Designing a minibinder against a cyanobacterial DUF4258 protein

The target is a DUF4258 domain-containing protein from Cyanobacteriota. The surface covered by the binder centres on a hydrophobic strand with backbone groups free for hydrogen bonding, flanked by helices and loops that carry charged side chains. The binder is a 68-residue miniprotein that meets this surface with three strands and a helix.

Target sequence: MKLSKILHSLVEKDAKIVAIPEFIIAGTYHDENHAQRRMQQRAINVNMIRVALAYGKYQFHSHARTWTLLDKCLKNTIYDSLIDDLRGLRIIAPIDKEEKCLFITTVYWDFKLAN

Starting binder: SNFKLKFIARDKEGNLVKVYQGEDEDYNIVHIAEKEKDGETYIYPASFIEVRELYRLAKENGEYIVYQ

Structure prediction before any mutation:
């Protein structure tokens, strides 16, 4: 079964995913201009983003909010078997005190993340 | 396909544009724009660049984000 189908089946039954805020994705980043890195990167789909918003390590910075999928975020969850497929996904949203919907400007795989 | 209206903006030419977000068969992000121009409605896929620009214009002009 395709990863996108497996992930969808898990996400649709996960109550924690239901609780994430409404969001707008206005950017994903693949290093399309670096062939080696492009060949190593997985396409980013909405369910990966949903998992990262629900389970990722949240950090509040001076001008951005970030969510990072670390191995420990996924261990002992229904996504345990998918750690190799999900690790290192990062989401960036700017700080917006008047936001009514989470506006995500960047989603990418962070290859510098340690296990 | 289960597209949701996310916001409404006016582009630089003053045309009203509704921006929807949904997913394709493989759960990739898809944006659809619905533009009203000269009494005609144009429906087309919008790029991330266009979505960012329209969102910026909507916020800058005091236009709004439509929930759900």
């Amino acid at each position: 079964m395709k990863l996108s189908k497996i992930l969808h089946s898990l996400v649709e039954k996960d109550a924690k995913i239901v609780a994430i805020p409404e969001f707008i994705i206005a950017g994903t980043y693949h290093d399309e201009n670096h062939a080696q890195r492009r060949m190593q990167q997985r396409a980013i789909n909405v369910n990966m983003i949903r998992v990262a918003l629900a389970y990722g390590k949240y950090q509040f910075h001076s001008h951005a909010r970030t969510w990072t999928l670390l191995d420990k975020c996924l261990k002992n969850t229904i996504y345990d078997s998918l750690i190799d497929d999900l690790r290192g996904l990062r989401i960036i949203a700017p700080i917006d005190k008047e936001e009514k919907c989470l506006f995500i400007t960047t989603v990418y795989w962070d290859f510098k993340l340690a296990n | 396909s289960n597209f949701k209206l996310k916001f409404i903006a006016r582009d630089k030419e003053g045309n009203l544009v509704k921006v929807y977000q949904g997913e394709d068969e493989d759960y990739n992000i898809v944006h659809i724009a619905e533009k009203e121009k000269d009494g005609e409605t144009y429906i087309y896929p919008a790029s991330f660049i266009e979505v960012r620009e329209l969102y910026r214009l909507a916020k800058e002009n005091g236009e709004y984000i439509v929930y759900q």

All structures and binding effects here are computed predictions, and experiments might show something different.

At the start, binder Lys6, Gln21 and His31 hydrogen-bond to the backbone of the central target strand, Phe23 to Ile25, while binder Phe48 covers the loop that follows it. To one side, binder Tyr27 lies against the target's helices. Each trial alters the parent, meaning the best design so far, and every change is in the binder.

1. Lys6→Tyr replaces a first-strand lysine that forms a salt bridge with target Glu22, hydrogen-bonds to the backbone of Phe23 and rests against Ile24. The change is predicted to destabilize the complex severely, and the parent stays. No reliable bound arrangement emerges, plausibly because tyrosine can reproduce neither the charge nor the flexible reach of lysine.

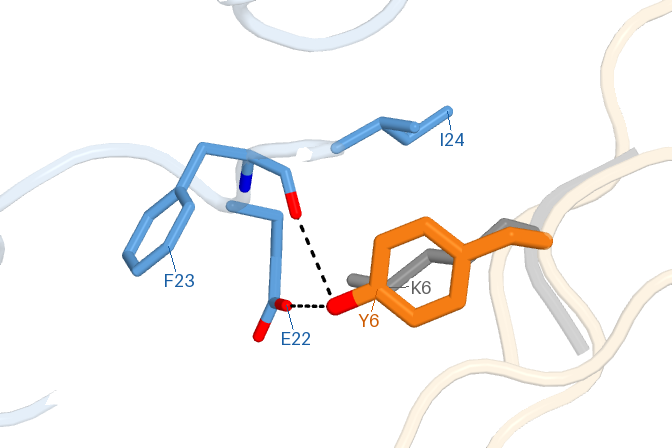
Lys6→Tyr, with the old side chain in gray, the new one in orange, and target Glu22, Phe23 and Ile24 in blue. The close-ups each come from a single predicted structure, whose polar contacts are dashed; the text counts only contacts that most of the models share.

2. Lys6→Tyr/Tyr27→Phe repeats that change and removes the hydroxyl from a third-strand tyrosine, which contacts target Ser4, His8 and Asn45 and shares a backbone hydrogen bond with Val46. The pair is expected to hurt badly and is dropped. The binder again cannot be placed with confidence. Since Lys6→Tyr does that alone, little can be learned about the hydroxyl.

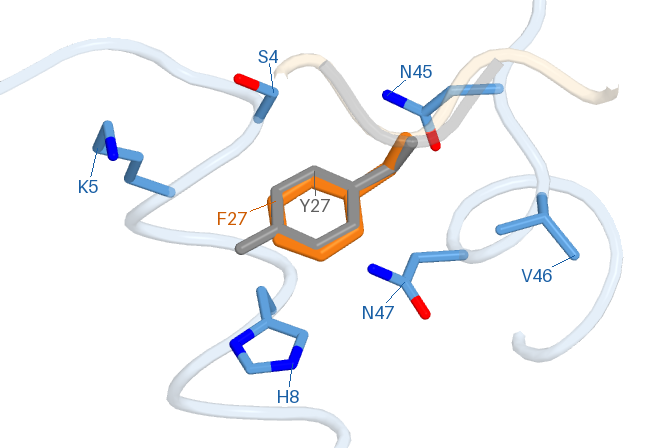
Tyr27→Phe beside target Ser4, His8, Asn45 and Val46.

3. Phe7→Tyr adds a hydroxyl to a first-strand ring lying against target Ile24. Predicted stability is essentially unchanged, so the parent is retained. Tyrosine keeps the same contact, suggesting that the hydroxyl is tolerated but adds nothing useful.

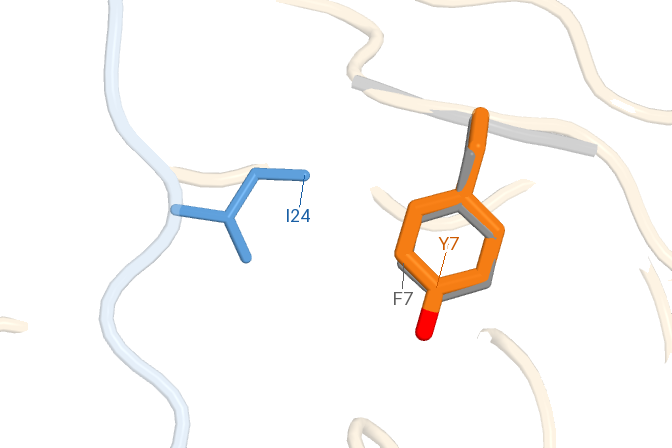
Phe7→Tyr next to target Ile24.

4. Asp26→Leu replaces a loop aspartate that pairs with target Lys2. This is expected to hurt, and it is not kept. Leucine loses the salt bridge and only grazes target Asn45, so it probably gives up a charge interaction without burying much hydrophobic surface in return.

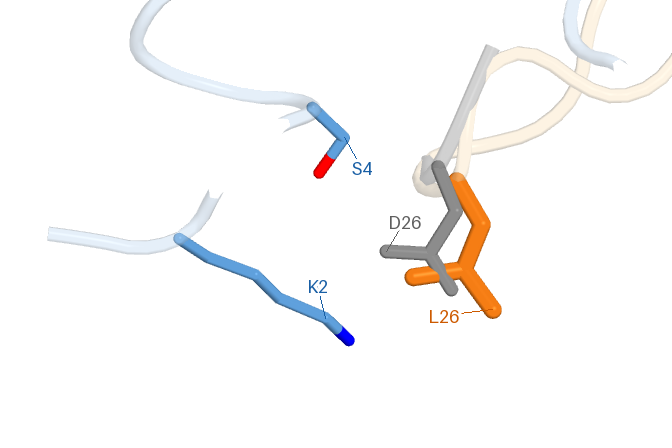
Asp26→Leu with target Lys2 and Ser4.

5. Tyr27→Thr puts a small, branched side chain in place of the ring that meets target Ser4, His8 and Asn45. Strong destabilization is predicted, and the parent stands. There is no dependable model of the bound variant. Threonine suits strands and could still offer the backbone hydrogen bond, which points to lost ring packing as the likely cause.

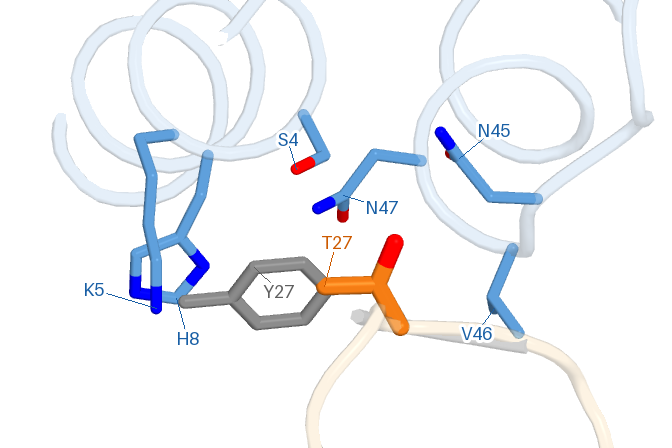
Tyr27→Thr laid onto the parent's pose, near target Ser4, His8, Asn45 and Val46.

6. Ile29→Val/Tyr67→Leu shortens a third-strand residue touching target Ile25 and Val46, and replaces a tyrosine in the C-terminal tail that just brushes target Cys101. Together they are predicted to stabilize the complex, and both enter the parent. Val29 keeps only the Ile25 contact, while Leu67 settles against target Lys100 and Cys101. A better-seated tail may explain the gain, though neither change is tested alone.

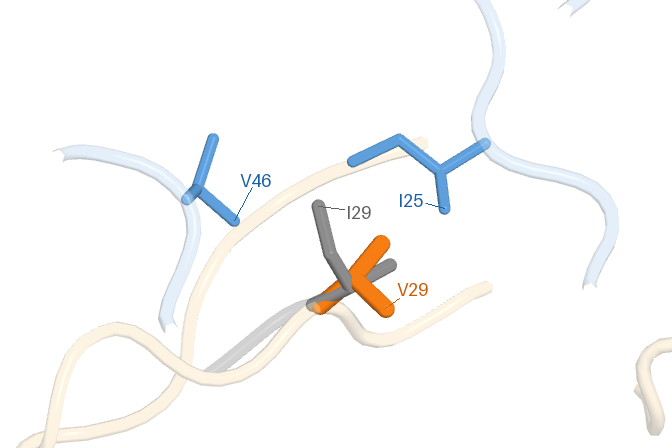
Ile29→Val with target Ile25 and Val46.

7. Gln21→Trp/His31→Val alters two strand residues. Gln21 hydrogen-bonds to the backbone of target Phe23 and Ile25, and His31 to that of Ile25. The combination is expected to hurt greatly and is discarded. Its binding geometry is uncertain, but valine has no side-chain hydrogen-bonding group, and bulky tryptophan seems unlikely to replace an amide that can both donate and accept.

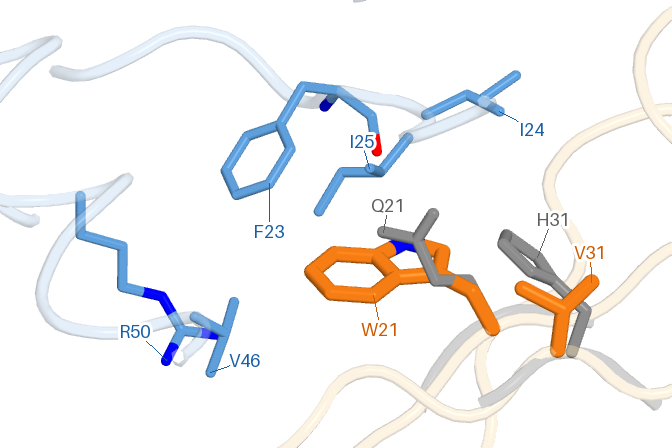
Gln21→Trp/His31→Val with target Phe23, Ile24, Ile25, Val46 and Arg50.

8. Asp26→Gly/Asn28→Ser changes both neighbours of binder Tyr27. In this parent, Asp26 only skims target Ser4 and Asn45, and Asn28 lightly meets target Ile44, Asn45 and Val46. The prediction is a large destabilization, so neither is kept. No trustworthy placement results, and such light contacts do not explain the loss. Glycine may loosen the loop that positions Tyr27.

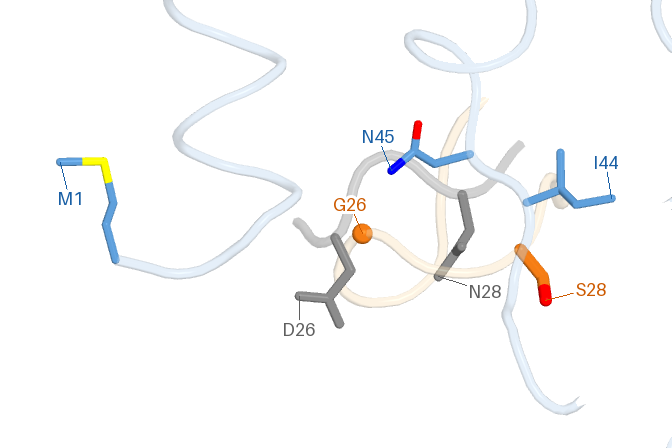
Asp26→Gly/Asn28→Ser near target Met1, Ile44 and Asn45.

9. Val51→Ile adds one carbon to a helix residue in marginal contact with target Ile24 and Ala26. It is expected to help and is carried forward. Ile51 touches the same residues just as lightly, so the contacts offer no clear reason. Isoleucine may fill space better, and it generally suits a helix better than valine does.

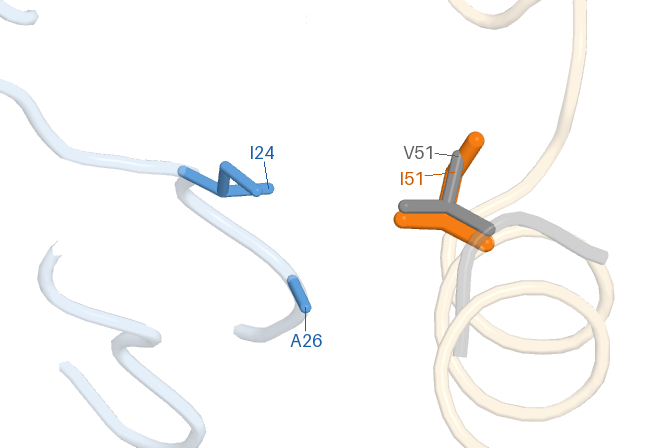
Val51→Ile beside target Ile24 and Ala26.

10. Gln68→Met changes the binder's terminal residue, which scarcely reaches target Glu22. The complex is predicted to be about as stable as before, and Gln68 stays. Methionine makes the same faint contact. A hydrogen bond appears between binder Tyr64 and the backbone of target Glu98, without evident benefit.

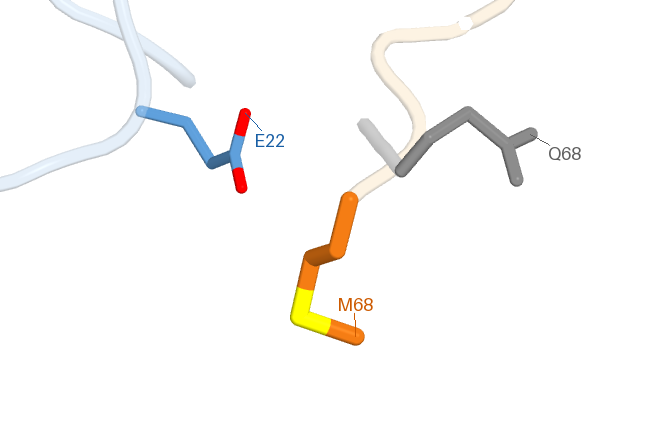
Gln68→Met next to target Glu22.

11. Phe7→Met/Tyr64→Lys replaces the ring against target Ile24 and a tail tyrosine with no lasting target contact. This pair is predicted to stabilize the complex greatly, and the variant becomes the parent. Met7 still lies against Ile24, and Lys64 just reaches target Glu98. Elsewhere, binder Gln21 regains its packing against target Ile24, and binder Ile51 now sits firmly on target Ala26 and Phe103. Binder Arg52 loses a hydrogen bond to the backbone of target Thr105, and binder Tyr55 comes off target Ile24. Flexible methionine may let the interface resettle, and lysine may suit the acidic target loop, but their contributions cannot be separated.

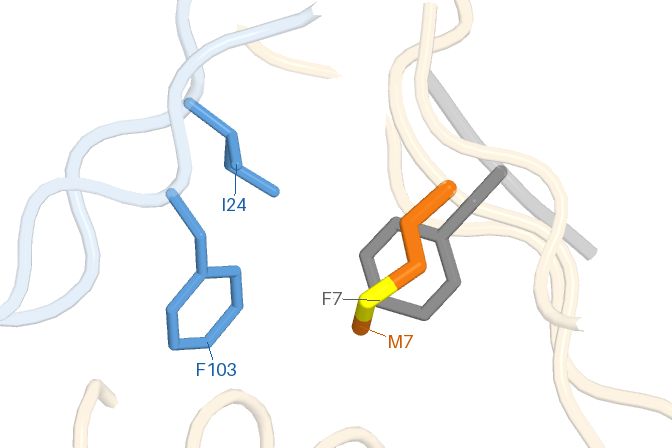
Phe7→Met with target Ile24 and Phe103.

12. Glu25→Ile alters a loop residue whose backbone hydrogen-bonds to target Lys5. It is expected to hurt severely and is rejected. Isoleucine holds no consistent contact with the target. Its branched side chain may bend the loop away from the shape that bond needs, and losing a negative charge near the target's lysines could add to the cost.

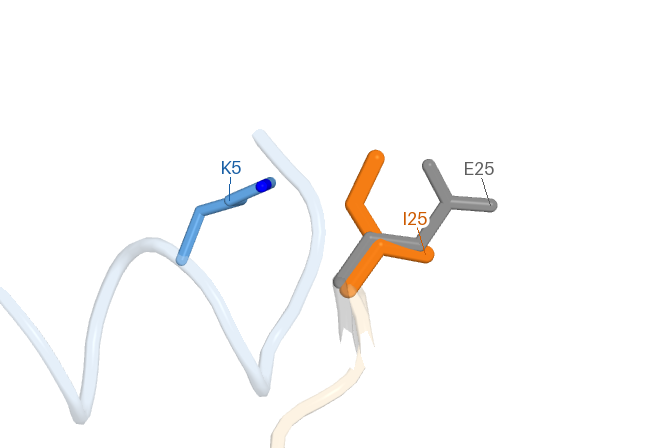
Glu25→Ile beside target Lys5.

13. Phe48→Met/Leu67→Ala replaces the helix ring spanning target Ile25, Ala26, Gly27 and Thr28, and trims the leucine now resting on target Glu99 and Cys101. The changes are predicted to destabilize the complex, leaving the parent in place. Met48 misses Thr28, and Ala67 retains only a slight touch on Cys101. Reduced packing at either site could be responsible.

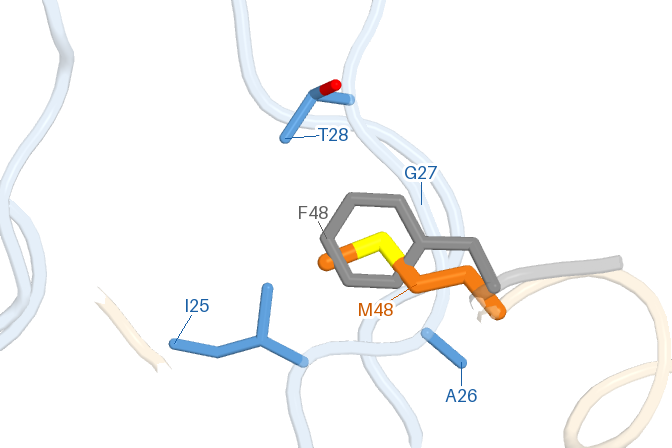
Phe48→Met with target Ile25, Ala26, Gly27 and Thr28.

14. Asn28→Lys/Leu67→Asn changes the strand residue that brushes target Ile44, Asn45 and Val46, along with the leucine on target Glu99 and Cys101. Expected to hurt a great deal, the pair is set aside. Lys28 keeps the light contacts and adds one with target Ala43, whereas Asn67 makes no persistent contact. Loss of the hydrophobic tail contact is a plausible cause, although the added charge may also matter.

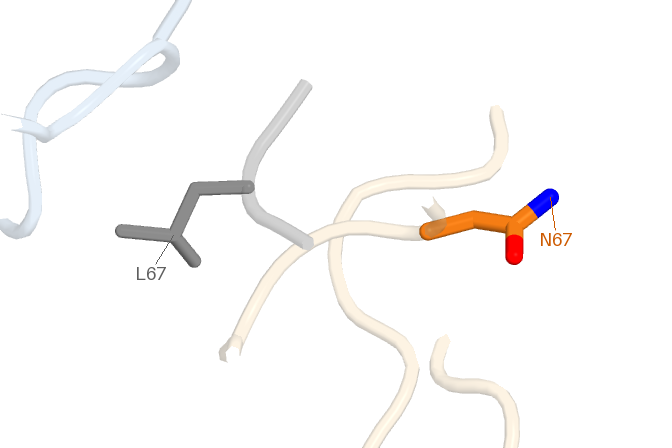
Leu67→Asn, with the parent laid onto the new pose and no target residue close enough to be drawn.

15. Glu23→Gln/Lys64→Ser removes two charges. Glu23, on the second strand, lies against target Val46 and forms a salt bridge with Arg50, while Lys64 sits at the edge of target Glu98. A large destabilization is predicted, and both charges stay in the parent. Gln23 only grazes Val46, and Ser64 has no regular partner. The broken salt bridge is the most visible explanation, but this trial does not isolate it.

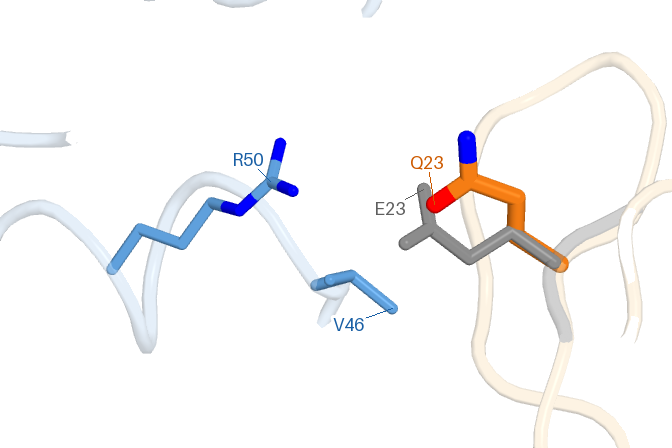
Glu23→Gln with target Val46 and Arg50.

16. Ile65→Val shortens a tail residue that leans on target Glu99. It is expected neither to help nor to hurt, and the parent keeps isoleucine. Valine touches Glu99 more lightly, suggesting that close packing here contributes little.

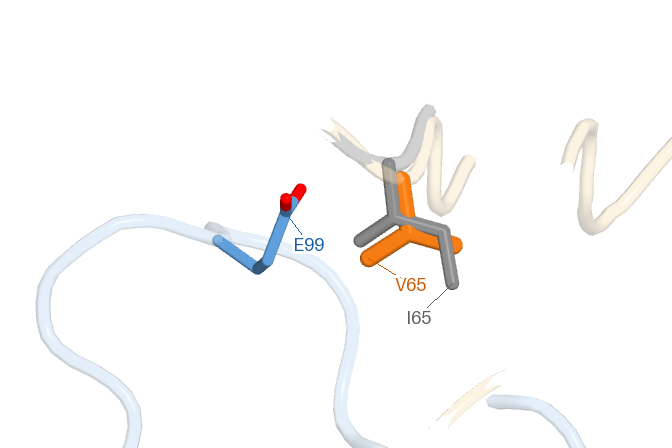
Ile65→Val next to target Glu99.

17. Phe48→Val/Arg52→Phe changes two helix residues. Phe48 covers target Ile25 through Thr28, while Arg52 hydrogen-bonds to the backbone of target Ala26 and lies against Ala26 and Phe103. The variant is predicted to destabilize the complex sharply and is not adopted. Val48 reaches only Ala26 and Gly27, and Phe52 contacts target Thr105 instead of arginine's partners. Lost coverage and the missing hydrogen bond may both contribute.

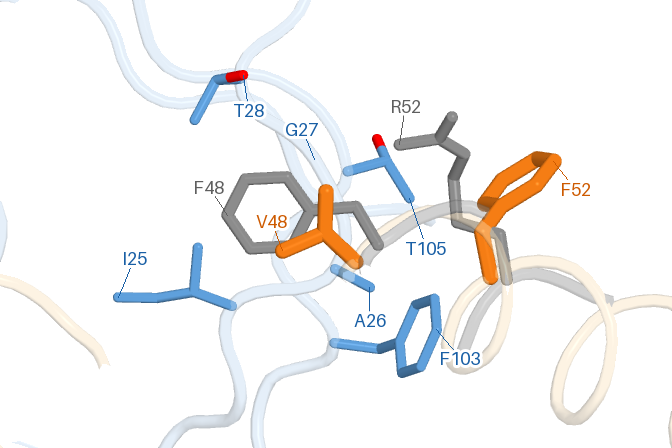
Phe48→Val/Arg52→Phe with target Ile25 through Thr28, Phe103 and Thr105.

18. Glu23→Arg/Phe48→His reverses the charge paired with target Arg50 and replaces the ring over target Ile25 through Thr28 with a smaller, more polar one. This is expected to hurt heavily, so the parent remains. The binder has no well-defined position on the target. Repulsion between the arginines and poorer hydrophobic packing are both reasonable explanations.

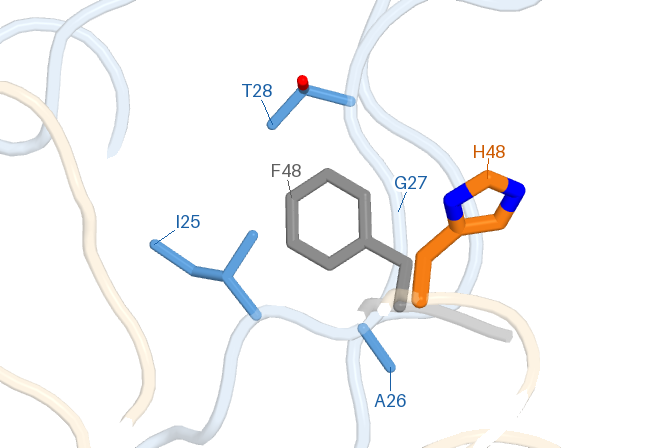
Phe48→His laid onto the parent's pose, with target Ile25, Ala26, Gly27 and Thr28.

19. Gln21→Asp/Tyr27→Arg places charges at the amide bonded to the backbone of target Phe23 and Ile25 and at the ring against target Ser4, His8 and Asn45. The pair is predicted to destabilize the complex strongly and is dropped. No reliable contacts can be read from the model. Aspartate is shorter and lacks glutamine's side-chain donor, and arginine probably fits the ring's site poorly.

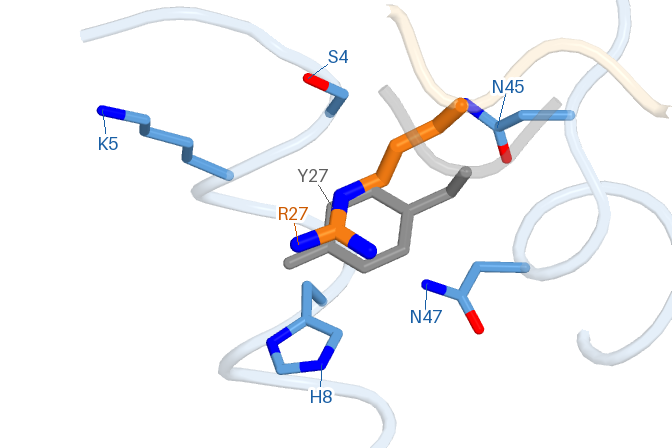
Tyr27→Arg near target Ser4, Lys5, His8, Asn45 and Asn47.

The best design is the one from trial 11, carrying Phe7→Met/Ile29→Val/Val51→Ile/Tyr64→Lys/Tyr67→Leu. Its interface is modelled with confidence, and its complex is predicted to be far more stable than the starting one.

Final binder: SNFKLKMIARDKEGNLVKVYQGEDEDYNVVHIAEKEKDGETYIYPASFIEIRELYRLAKENGEKIVLQ

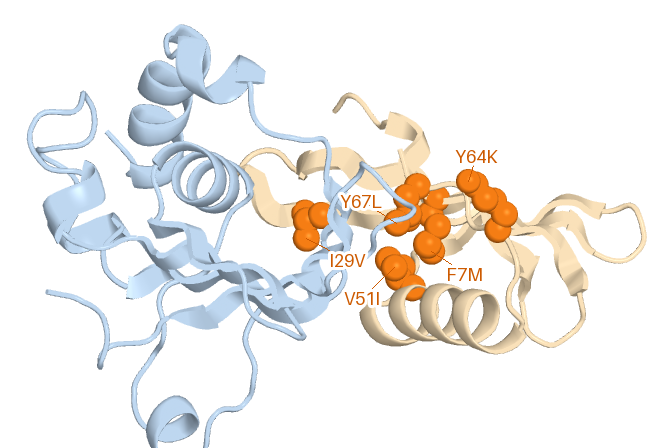
The whole final complex, with the target in pale blue, the binder in pale orange and side chains that differ from the start as orange spheres.

The predictions favor a binder that satisfies the backbone of target Phe23 to Ala26 with polar side chains, here Lys6, Gln21, His31 and Arg52. Around those bonds they favor hydrophobic packing: binder Met7 on target Ile24, Val29 on target Ile25, Ile51 on target Ala26 and Phe103, and the broad Phe48 ring across target Ile25 to Thr28. Several of these preferences rest on paired changes, and Ile51 is the only gain shown alone.

At the edges, the models favor a ring at binder position 27 against the target's helices and a leucine at 67 near target Cys101. They also favor complementary charges, with binder Lys6, Glu23 and Asp26 facing target Glu22, Arg50 and Lys2 respectively. Binder Tyr55 and Lys59 engage target Asp96 but are untested, while binder positions 65 and 68 tolerate the changes tried. The predictions argue against breaking the tested salt bridges, shrinking the rings at 27 and 48, putting hydrophobic residues at 25 or 26, or trading the side chains that bond to the target's backbone for hydrophobic ones.